# Substitutions in a nanobody against ribosomal protein uL13

The nanobody covered a mostly helical surface of uL13, a protein of the bacterial large ribosomal subunit. Leucine, methionine, alanine and glycine gave this surface a nonpolar patch, accompanied by threonines, charged side chains and neighbouring loops. All structures and outcomes described here were computed, and none was measured in an experiment.

Target sequence: MKTFTATPETVTRDWFVVDADGKTLGRIATEIALRLRGKHKPEYTPHVDTGDYIIVINAEKVTVTGNKAQGKTYYSHSGFPGGIKQISFEKLQAHKPEMIIEKAVKGMLPKGPLGRAMFRKLKVYAGAEHNHAAQQPQVLDI

Starting nanobody: EVQLVESGGGVVQPGGSLRLSCVASRITHGIKNMAWYRQTPGNQRDWLATIAGDDLLFYADSVKGRFTVSRDNAKNTVYLQMNSLRPEDTALYYCRDLYGDYWGQGTLVTVSS

Here is the predicted structure of the unmutated complex.
Amino acid sequence: MKTFTATPETVTRDWFVVDADGKTLGRIATEIALRLRGKHKPEYTPHVDTGDYIIVINAEKVTVTGNKAQGKTYYSHSGFPGGIKQISFEKLQAHKPEMIIEKAVKGMLPKGPLGRAMFRKLKVYAGAEHNHAAQQPQVLDI
Amino acid sequence: EVQLVESGGGVVQPGGSLRLSCVASRITHGIKNMAWYRQTPGNQRDWLATIAGDDLLFYADSVKGRFTVSRDNAKNTVYLQMNSLRPEDTALYYCRDLYGDYWGQGTLVTVSS
Repeated sequence: MKTFTATPETVTRDWFVVDADGKTLGRIATEIALRLRGKHKPEYTPHVDTGDYIIVINAEKVTVTGNKAQGKTYYSHSGFPGGIKQISFEKLQAHKPEMIIEKAVKGMLPKGPLGRAMFRKLKVYAGAEHNHAAQQPQVLDI
Repeated sequence: EVQLVESGGGVVQPGGSLRLSCVASRITHGIKNMAWYRQTPGNQRDWLATIAGDDLLFYADSVKGRFTVSRDNAKNTVYLQMNSLRPEDTALYYCRDLYGDYWGQGTLVTVSS
């Protein structure tokens, strides 16, 4: 008998909410990346994206530790010639805390199309509210 | 498939130092995203540190300033330098490959006088 193998059409994807308030960035980003990849599922197949959707709320309240992440310079573009500007990690966290979590998770995913598909399942919100109530996401306490 | 082997554990007095190694074999995606965990009896594995692509480093508060993660891509090896060790650091230490979600078998660290 053939062993059942997951395909994109047979994969069941769940939605989870992670509350970043008071959580350490490195810890939650590590677990989020693993869940986006889907290795934890019994139907895991190496070349199929079996991961779940992960919503992160309260990104503005995440705790950041570690030498390299705090010193990293970020760049933004103003949309006109000569408009590239540098922004410190601390200022970026104040203005776009979603990017802090997104960049950490993206750095932990494979490069290429599969990794981009996994990354697209991550939905990060600065505050406590998100717009995915219709998917009835389950609370993930990590 | 990927195999991870930790080494460098042992018995050390409080305040001492150890360097753990995690040697990866058959790892075609490289050691770009690796993490260290530890486990005490009766508890779940605790995350300690992650080294991600572009040399991004993340540490748990309990080890920040005392532990340092590094890697040597030429040797497919990730290191955990542990300084100022305390009795509560006594645990089985594991490395983890985050791309493939592989674990090593662990190396024991005991901190006691």

Residues are numbered sequentially along each chain, without an antibody numbering scheme. In the starting model, the binder's CDR2 placed F58 against target L25, G26, A104 and M108, while its T50 and G53 hydrogen-bonded to target T30 and G107, respectively. CDR3 lay over target L34, R37, K39 and P110, and framework W47 rested on target T24, G26 and R27.

## Round 1: D55N and F58L

The CDR2 substitutions D55N and F58L sharply decreased predicted affinity. Binder D55 had had no stable partner, whereas F58 had covered target L25, G26, A104 and M108. The variant could not be placed reliably on the target. Loss of the aromatic ring seemed the likelier cause, although the pair was not separated. The starting design remained the current lead.

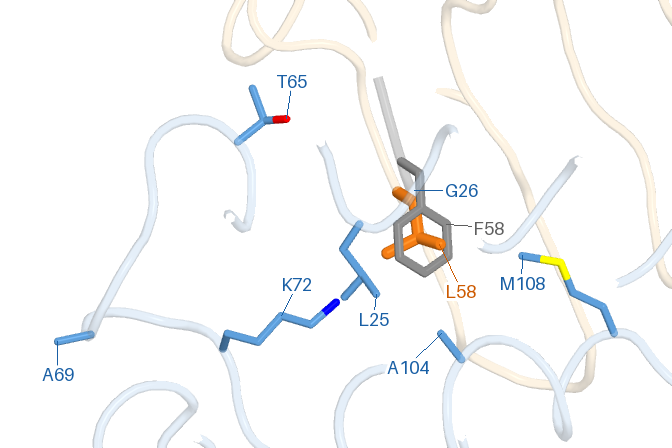
F58L, with the old side chain in gray, the new one in orange, and target residues including L25, G26, A104 and M108 in blue. Only one of the repeated predictions is pictured each time, with dashes for its possible hydrogen bonds; the text follows the consensus of the predictions, so the two can differ.

## Round 2: I31V

With I31V in CDR1, the nanobody was predicted to bind more tightly, and it became the current lead. Neither isoleucine nor the smaller valine made a lasting contact with the target, and the backbone hydrogen bond from binder G100 to target K39 disappeared. The contacts did not explain the gain.

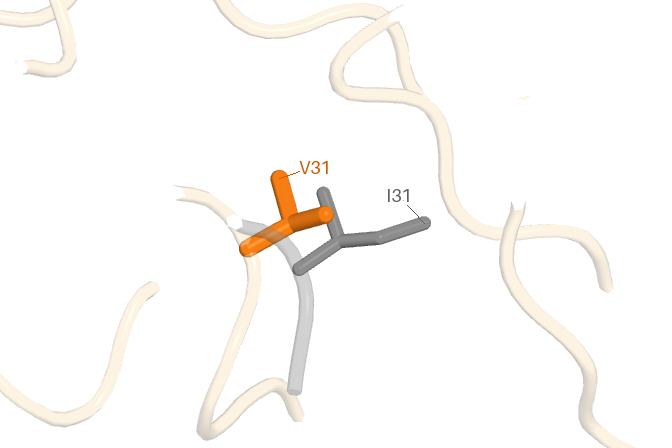
I31V, with no target residue near enough to be drawn.

## Round 3: L98K and G100A

Combining L98K and G100A in CDR3 gave a design far inferior by the score, and it was dropped. Binder L98 had rested on target T30 and L34, while G100 had only grazed target K39. No dependable binding mode emerged. Lysine may have brought a charge into a largely nonpolar contact, or alanine may have restricted the loop's backbone.

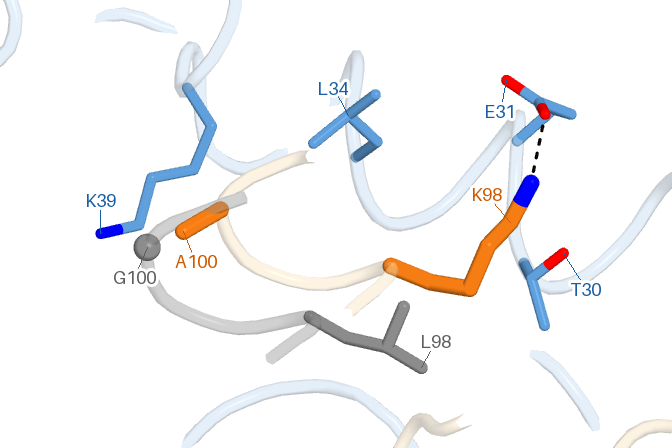
L98K and G100A beside target T30, E31, L34 and K39.

## Round 4: G100D

Predicted affinity was essentially unchanged by G100D in CDR3, so the current lead kept its glycine. Where glycine had brushed target K39, aspartate formed a salt bridge with target R37. The acid complemented this basic part of the surface, but the cost of shedding water or losing glycine's flexibility may have cancelled the benefit.

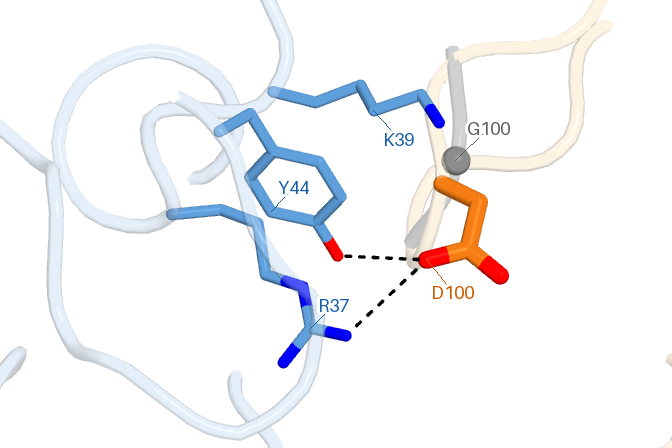
G100D with target R37, K39 and Y44.

## Round 5: L98Y and Y102Q

The CDR3 pair L98Y and Y102Q was predicted to bind much more weakly and was not kept. Binder L98 had contacted target T30 and L34, and Y102 had leaned on target K39. The variant had no well-defined placement. Tyrosine might have been too bulky at 98, or glutamine a poor replacement for the ring at 102.

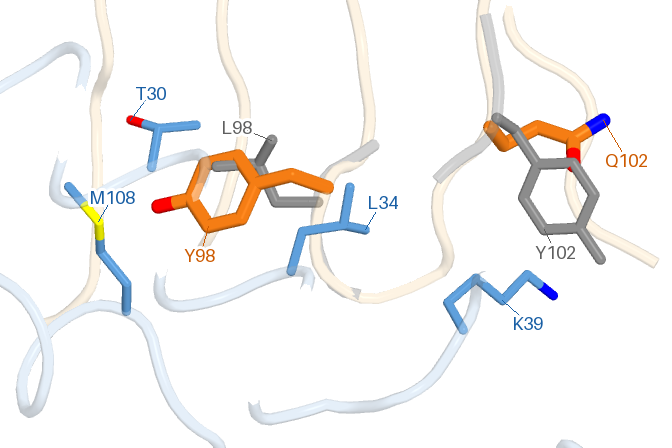
L98Y and Y102Q near target T30, L34, K39 and M108.

## Round 6: T50K

T50K in CDR2 caused a large decrease in predicted affinity, and threonine stayed. Binder T50 had done two jobs, hydrogen-bonding to target T30 and fitting against target M108. With lysine, the model found no convincing complex. A long, charged chain probably could not occupy a space suited to a short side chain bearing both a hydroxyl and a methyl group.

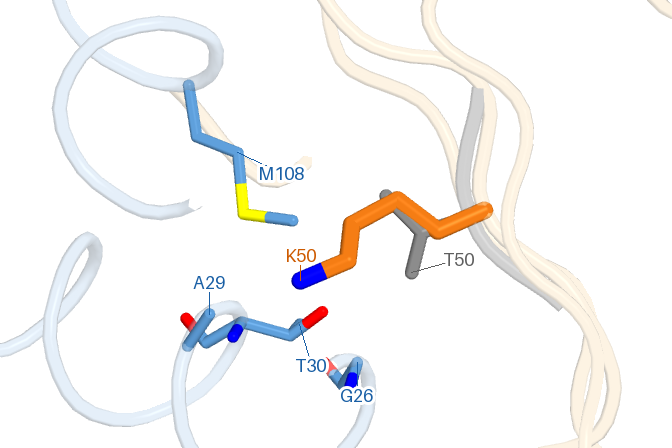
T50K laid onto the earlier design's pose, with target G26, A29, T30 and M108.

## Round 7: F58Y and Y99F

Predicted affinity increased with F58Y in CDR2 and Y99F in CDR3, and both entered the current lead. Binder Y58 covered the same target residues as phenylalanine had: L25, G26, A104 and M108. Binder F99 retained the backbone hydrogen bond to target R37 and the packing against R37 and P110, and also reached target P42.

The nanobody shifted, gaining a salt bridge from its D46 to target R27 and backbone hydrogen bonds from its G100 and D101 to target K41. Both rings survived the exchange of a hydroxyl, which may have allowed a better overall fit, but neither substitution could be credited alone.

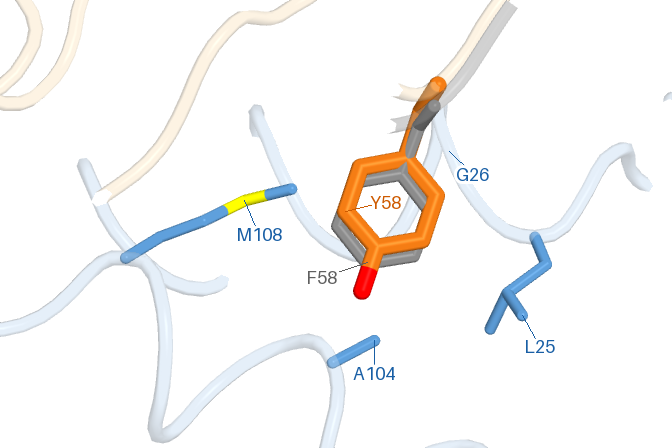
F58Y against target L25, G26, A104 and M108.

## Round 8: Y58A

Y58A left the design far inferior by the score and was discarded. It cut the CDR2 ring that had spanned target L25, G26, A104 and M108 down to a methyl group, and the binding orientation became uncertain. As a single substitution, it suggested that this side chain anchored the interface. Glycine and alanine leave a shallow surface on a target, which a broad ring can cover well.

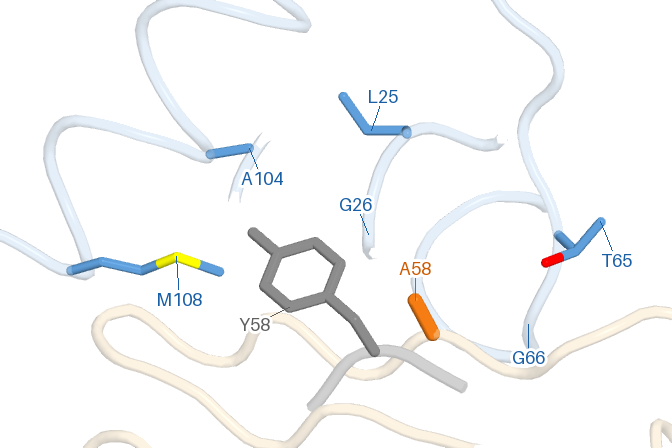
Y58A with target residues including L25, G26, A104 and M108.

## Round 9: A52V and Y58L

A variant carrying A52V and Y58L, both in CDR2, was predicted to bind far more weakly, and the current lead stood. Binder A52 and Y58 had both touched target M108, with Y58 extending to target L25, G26 and A104. No trustworthy arrangement was found afterwards. The outcome echoed round 1, which also put leucine at 58, though crowding by valine could have contributed.

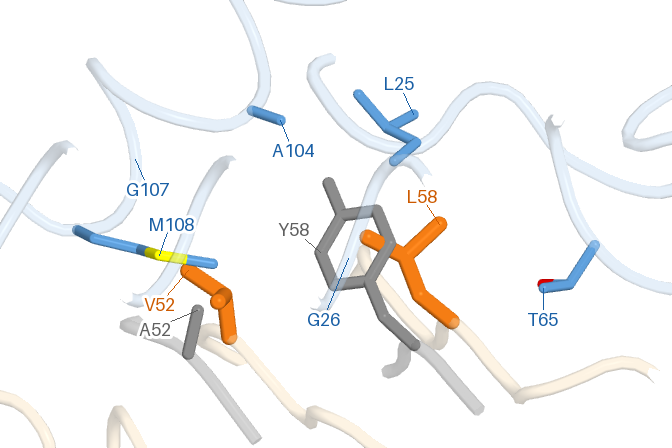
Y58L and A52V near target L25, G26, A104, G107 and M108.

## Round 10: D101I

D101I in CDR3 decreased predicted affinity and was not carried forward. Binder D101 had lain against target L34 and made a backbone hydrogen bond to target K41. Isoleucine instead met target K39 and Y44 as the nanobody moved.

Binder W47 gained contact with target T24 and a backbone hydrogen bond to target R27. However, the salt bridge from binder R96 to target E31 broke, and binder G100 and Y102 lost their hold on target K41. The new nonpolar contacts apparently did not repay the disturbance to CDR3.

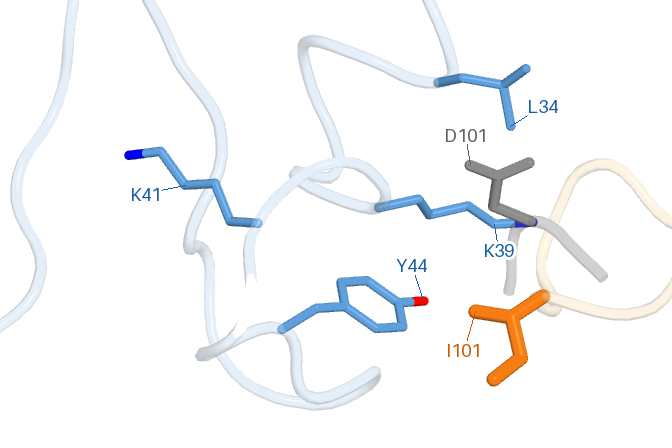
D101I among target L34, K39, K41 and Y44.

## Round 11: Y58L and F99N

Predicted affinity decreased steeply with Y58L in CDR2 and F99N in CDR3, so neither was retained. Binder L58 reached only G26 of the target patch. Binder N99 still touched and hydrogen-bonded to target R37, but no longer met target P42 or P110.

In the altered pose, binder N33 left target M108, D46 lost its salt bridge to target R27, and G53 lost its backbone pairing with target G107. Removing both rings seemed to loosen contacts well beyond the substituted sites.

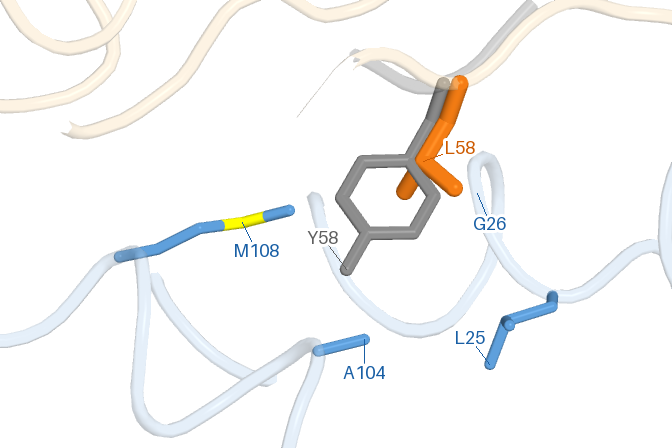
Y58L facing target L25, G26, A104 and M108.

## Round 12: Y58E and Y102Q

Y58E in CDR2 with Y102Q in CDR3 was greatly inferior by the score, leaving the current lead in place. Binder Y58 had covered the nonpolar patch, while Y102 had contacted target K41 and hydrogen-bonded to target E43. The variant's position could not be resolved. Burying glutamate against nonpolar residues would be costly, but its effect was not separable from that of Y102Q.

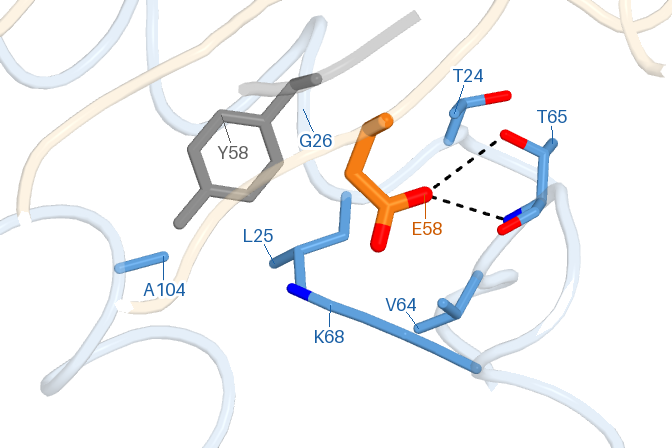
Y58E with target residues including L25, G26, K68 and A104.

## Round 13: N33V and L56I

N33V in CDR1 and L56I in CDR2 produced a design superior by the score, which became the current lead. Binder V33 sat against target M108, as asparagine had. Binder L56 had skimmed target K72 and G107, and I56 had no persistent contact. Valine is plausibly a better partner for methionine than a polar amide is, although I56 could also have helped by shaping its loop.

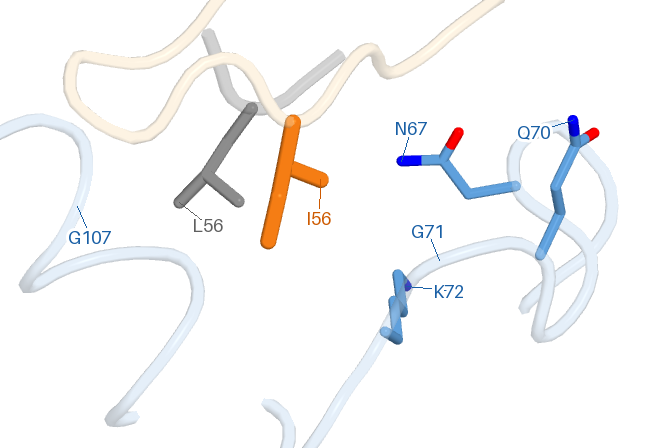
L56I near target N67, Q70, G71, K72 and G107.

## Round 14: Y59E and R96P

With Y59E in CDR2 and R96P in CDR3, the nanobody was predicted to bind much more weakly, and the pair was set aside. Binder Y59 had had only a glancing contact with target T24, whereas E59 made a backbone hydrogen bond to target T65. Binder P96 lost arginine's contact with target L34.

The pose changed, bringing binder L57 onto target K68 and F99 onto target M108. It also separated binder D46, K64 and L98 from target R27, T65 and L34, respectively. Proline may have distorted the base of CDR3, but a cost from glutamate was not excluded.

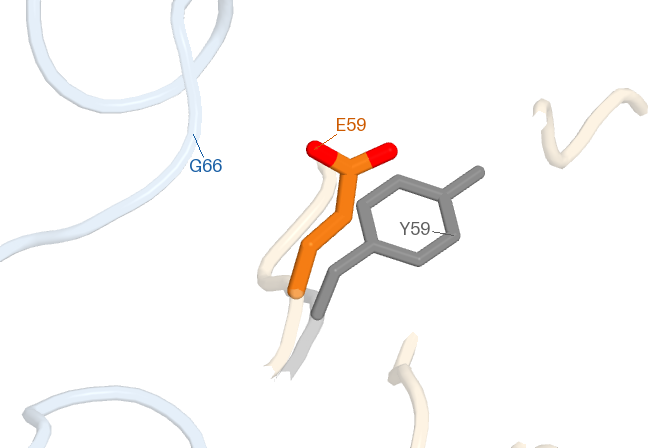
Y59E beside target G66.

## Round 15: Y58L

On its own, Y58L greatly decreased predicted affinity, and tyrosine was kept. Leucine held on to target G26 but lost target L25, A104 and M108. The nanobody moved, breaking the backbone hydrogen bond between its G53 and target G107. This isolated a substitution previously seen only in pairs, and it implied that hydrophobicity was insufficient at this CDR2 position without the reach and flat face of a ring.

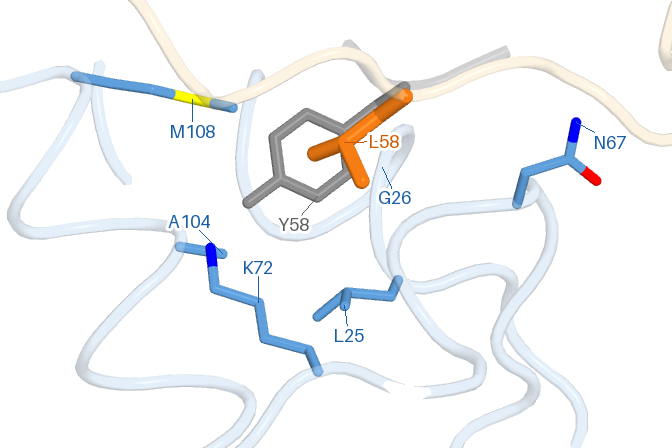
Y58L with target residues including L25, G26, A104 and M108.

## Round 16: L98P and Y102H

The CDR3 substitutions L98P and Y102H were far inferior by the score and were not adopted. Binder L98 had packed against target T30 and L34, whereas proline scarcely reached these or target R37. Neither residue at binder position 102 engaged the target consistently.

As the pose changed, binder V31 met target P110 and W47 met target T24, while binder D46 and D101 parted from target R27 and L34, respectively. Lost packing and a constrained backbone made proline the likelier cause, though it was not tested alone.

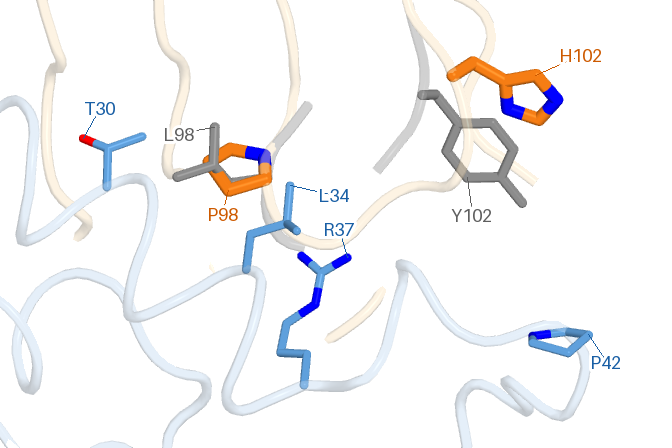
L98P and Y102H with target T30, L34, R37 and P42.

## The resulting design

The best design overall came from round 13 and carried I31V, N33V, L56I, F58Y and Y99F. It was predicted to bind far more tightly than the starting nanobody, and its interface was modelled with confidence.

Final sequence: EVQLVESGGGVVQPGGSLRLSCVASRITHGVKVMAWYRQTPGNQRDWLATIAGDDILYYADSVKGRFTVSRDNAKNTVYLQMNSLRPEDTALYYCRDLFGDYWGQGTLVTVSS

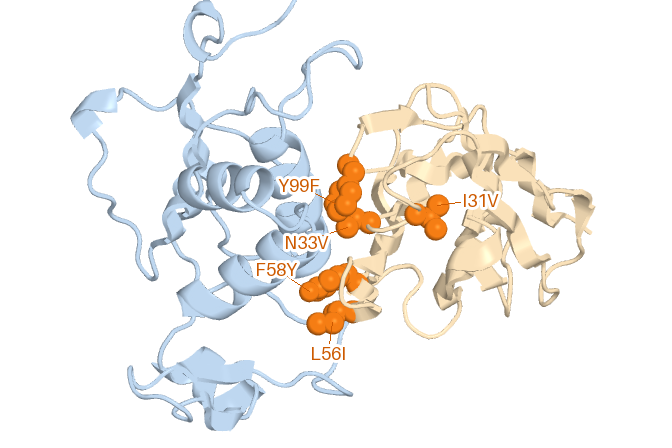
The whole final complex, with the target in pale blue, the binder in pale orange, and side chains that differ from the start as orange spheres.

## What this target wants from a binder

The predictions most clearly favored an aromatic ring at binder position 58, tyrosine or phenylalanine, over target L25, G26, A104 and M108. Nearby, they favored compact T50 against target T30 and M108. The best design also set nonpolar V33 on target M108 and paired the backbone of G53 with target G107.

In CDR3, the favored arrangement had aliphatic L98 on target T30 and L34, aromatic F99 across target R37, L109 and P110, and R96 and D101 against target L34. The framework contributed too, with W47 over target G26, R27 and T30, D46 bridging to target R27, and D61 and K64 at target T65.

By the predictions, the substitutions to avoid were alanine or leucine at binder position 58, lysine at 50 and, less severely, isoleucine at 101. Glutamate at 58, proline at 96, asparagine at 99, and lysine, tyrosine or proline at 98 were also disfavored, though only tested in pairs. An added salt bridge from position 100 brought no clear benefit. Every predicted gain came from modest changes that kept the aromatic rings and roughly preserved side-chain size.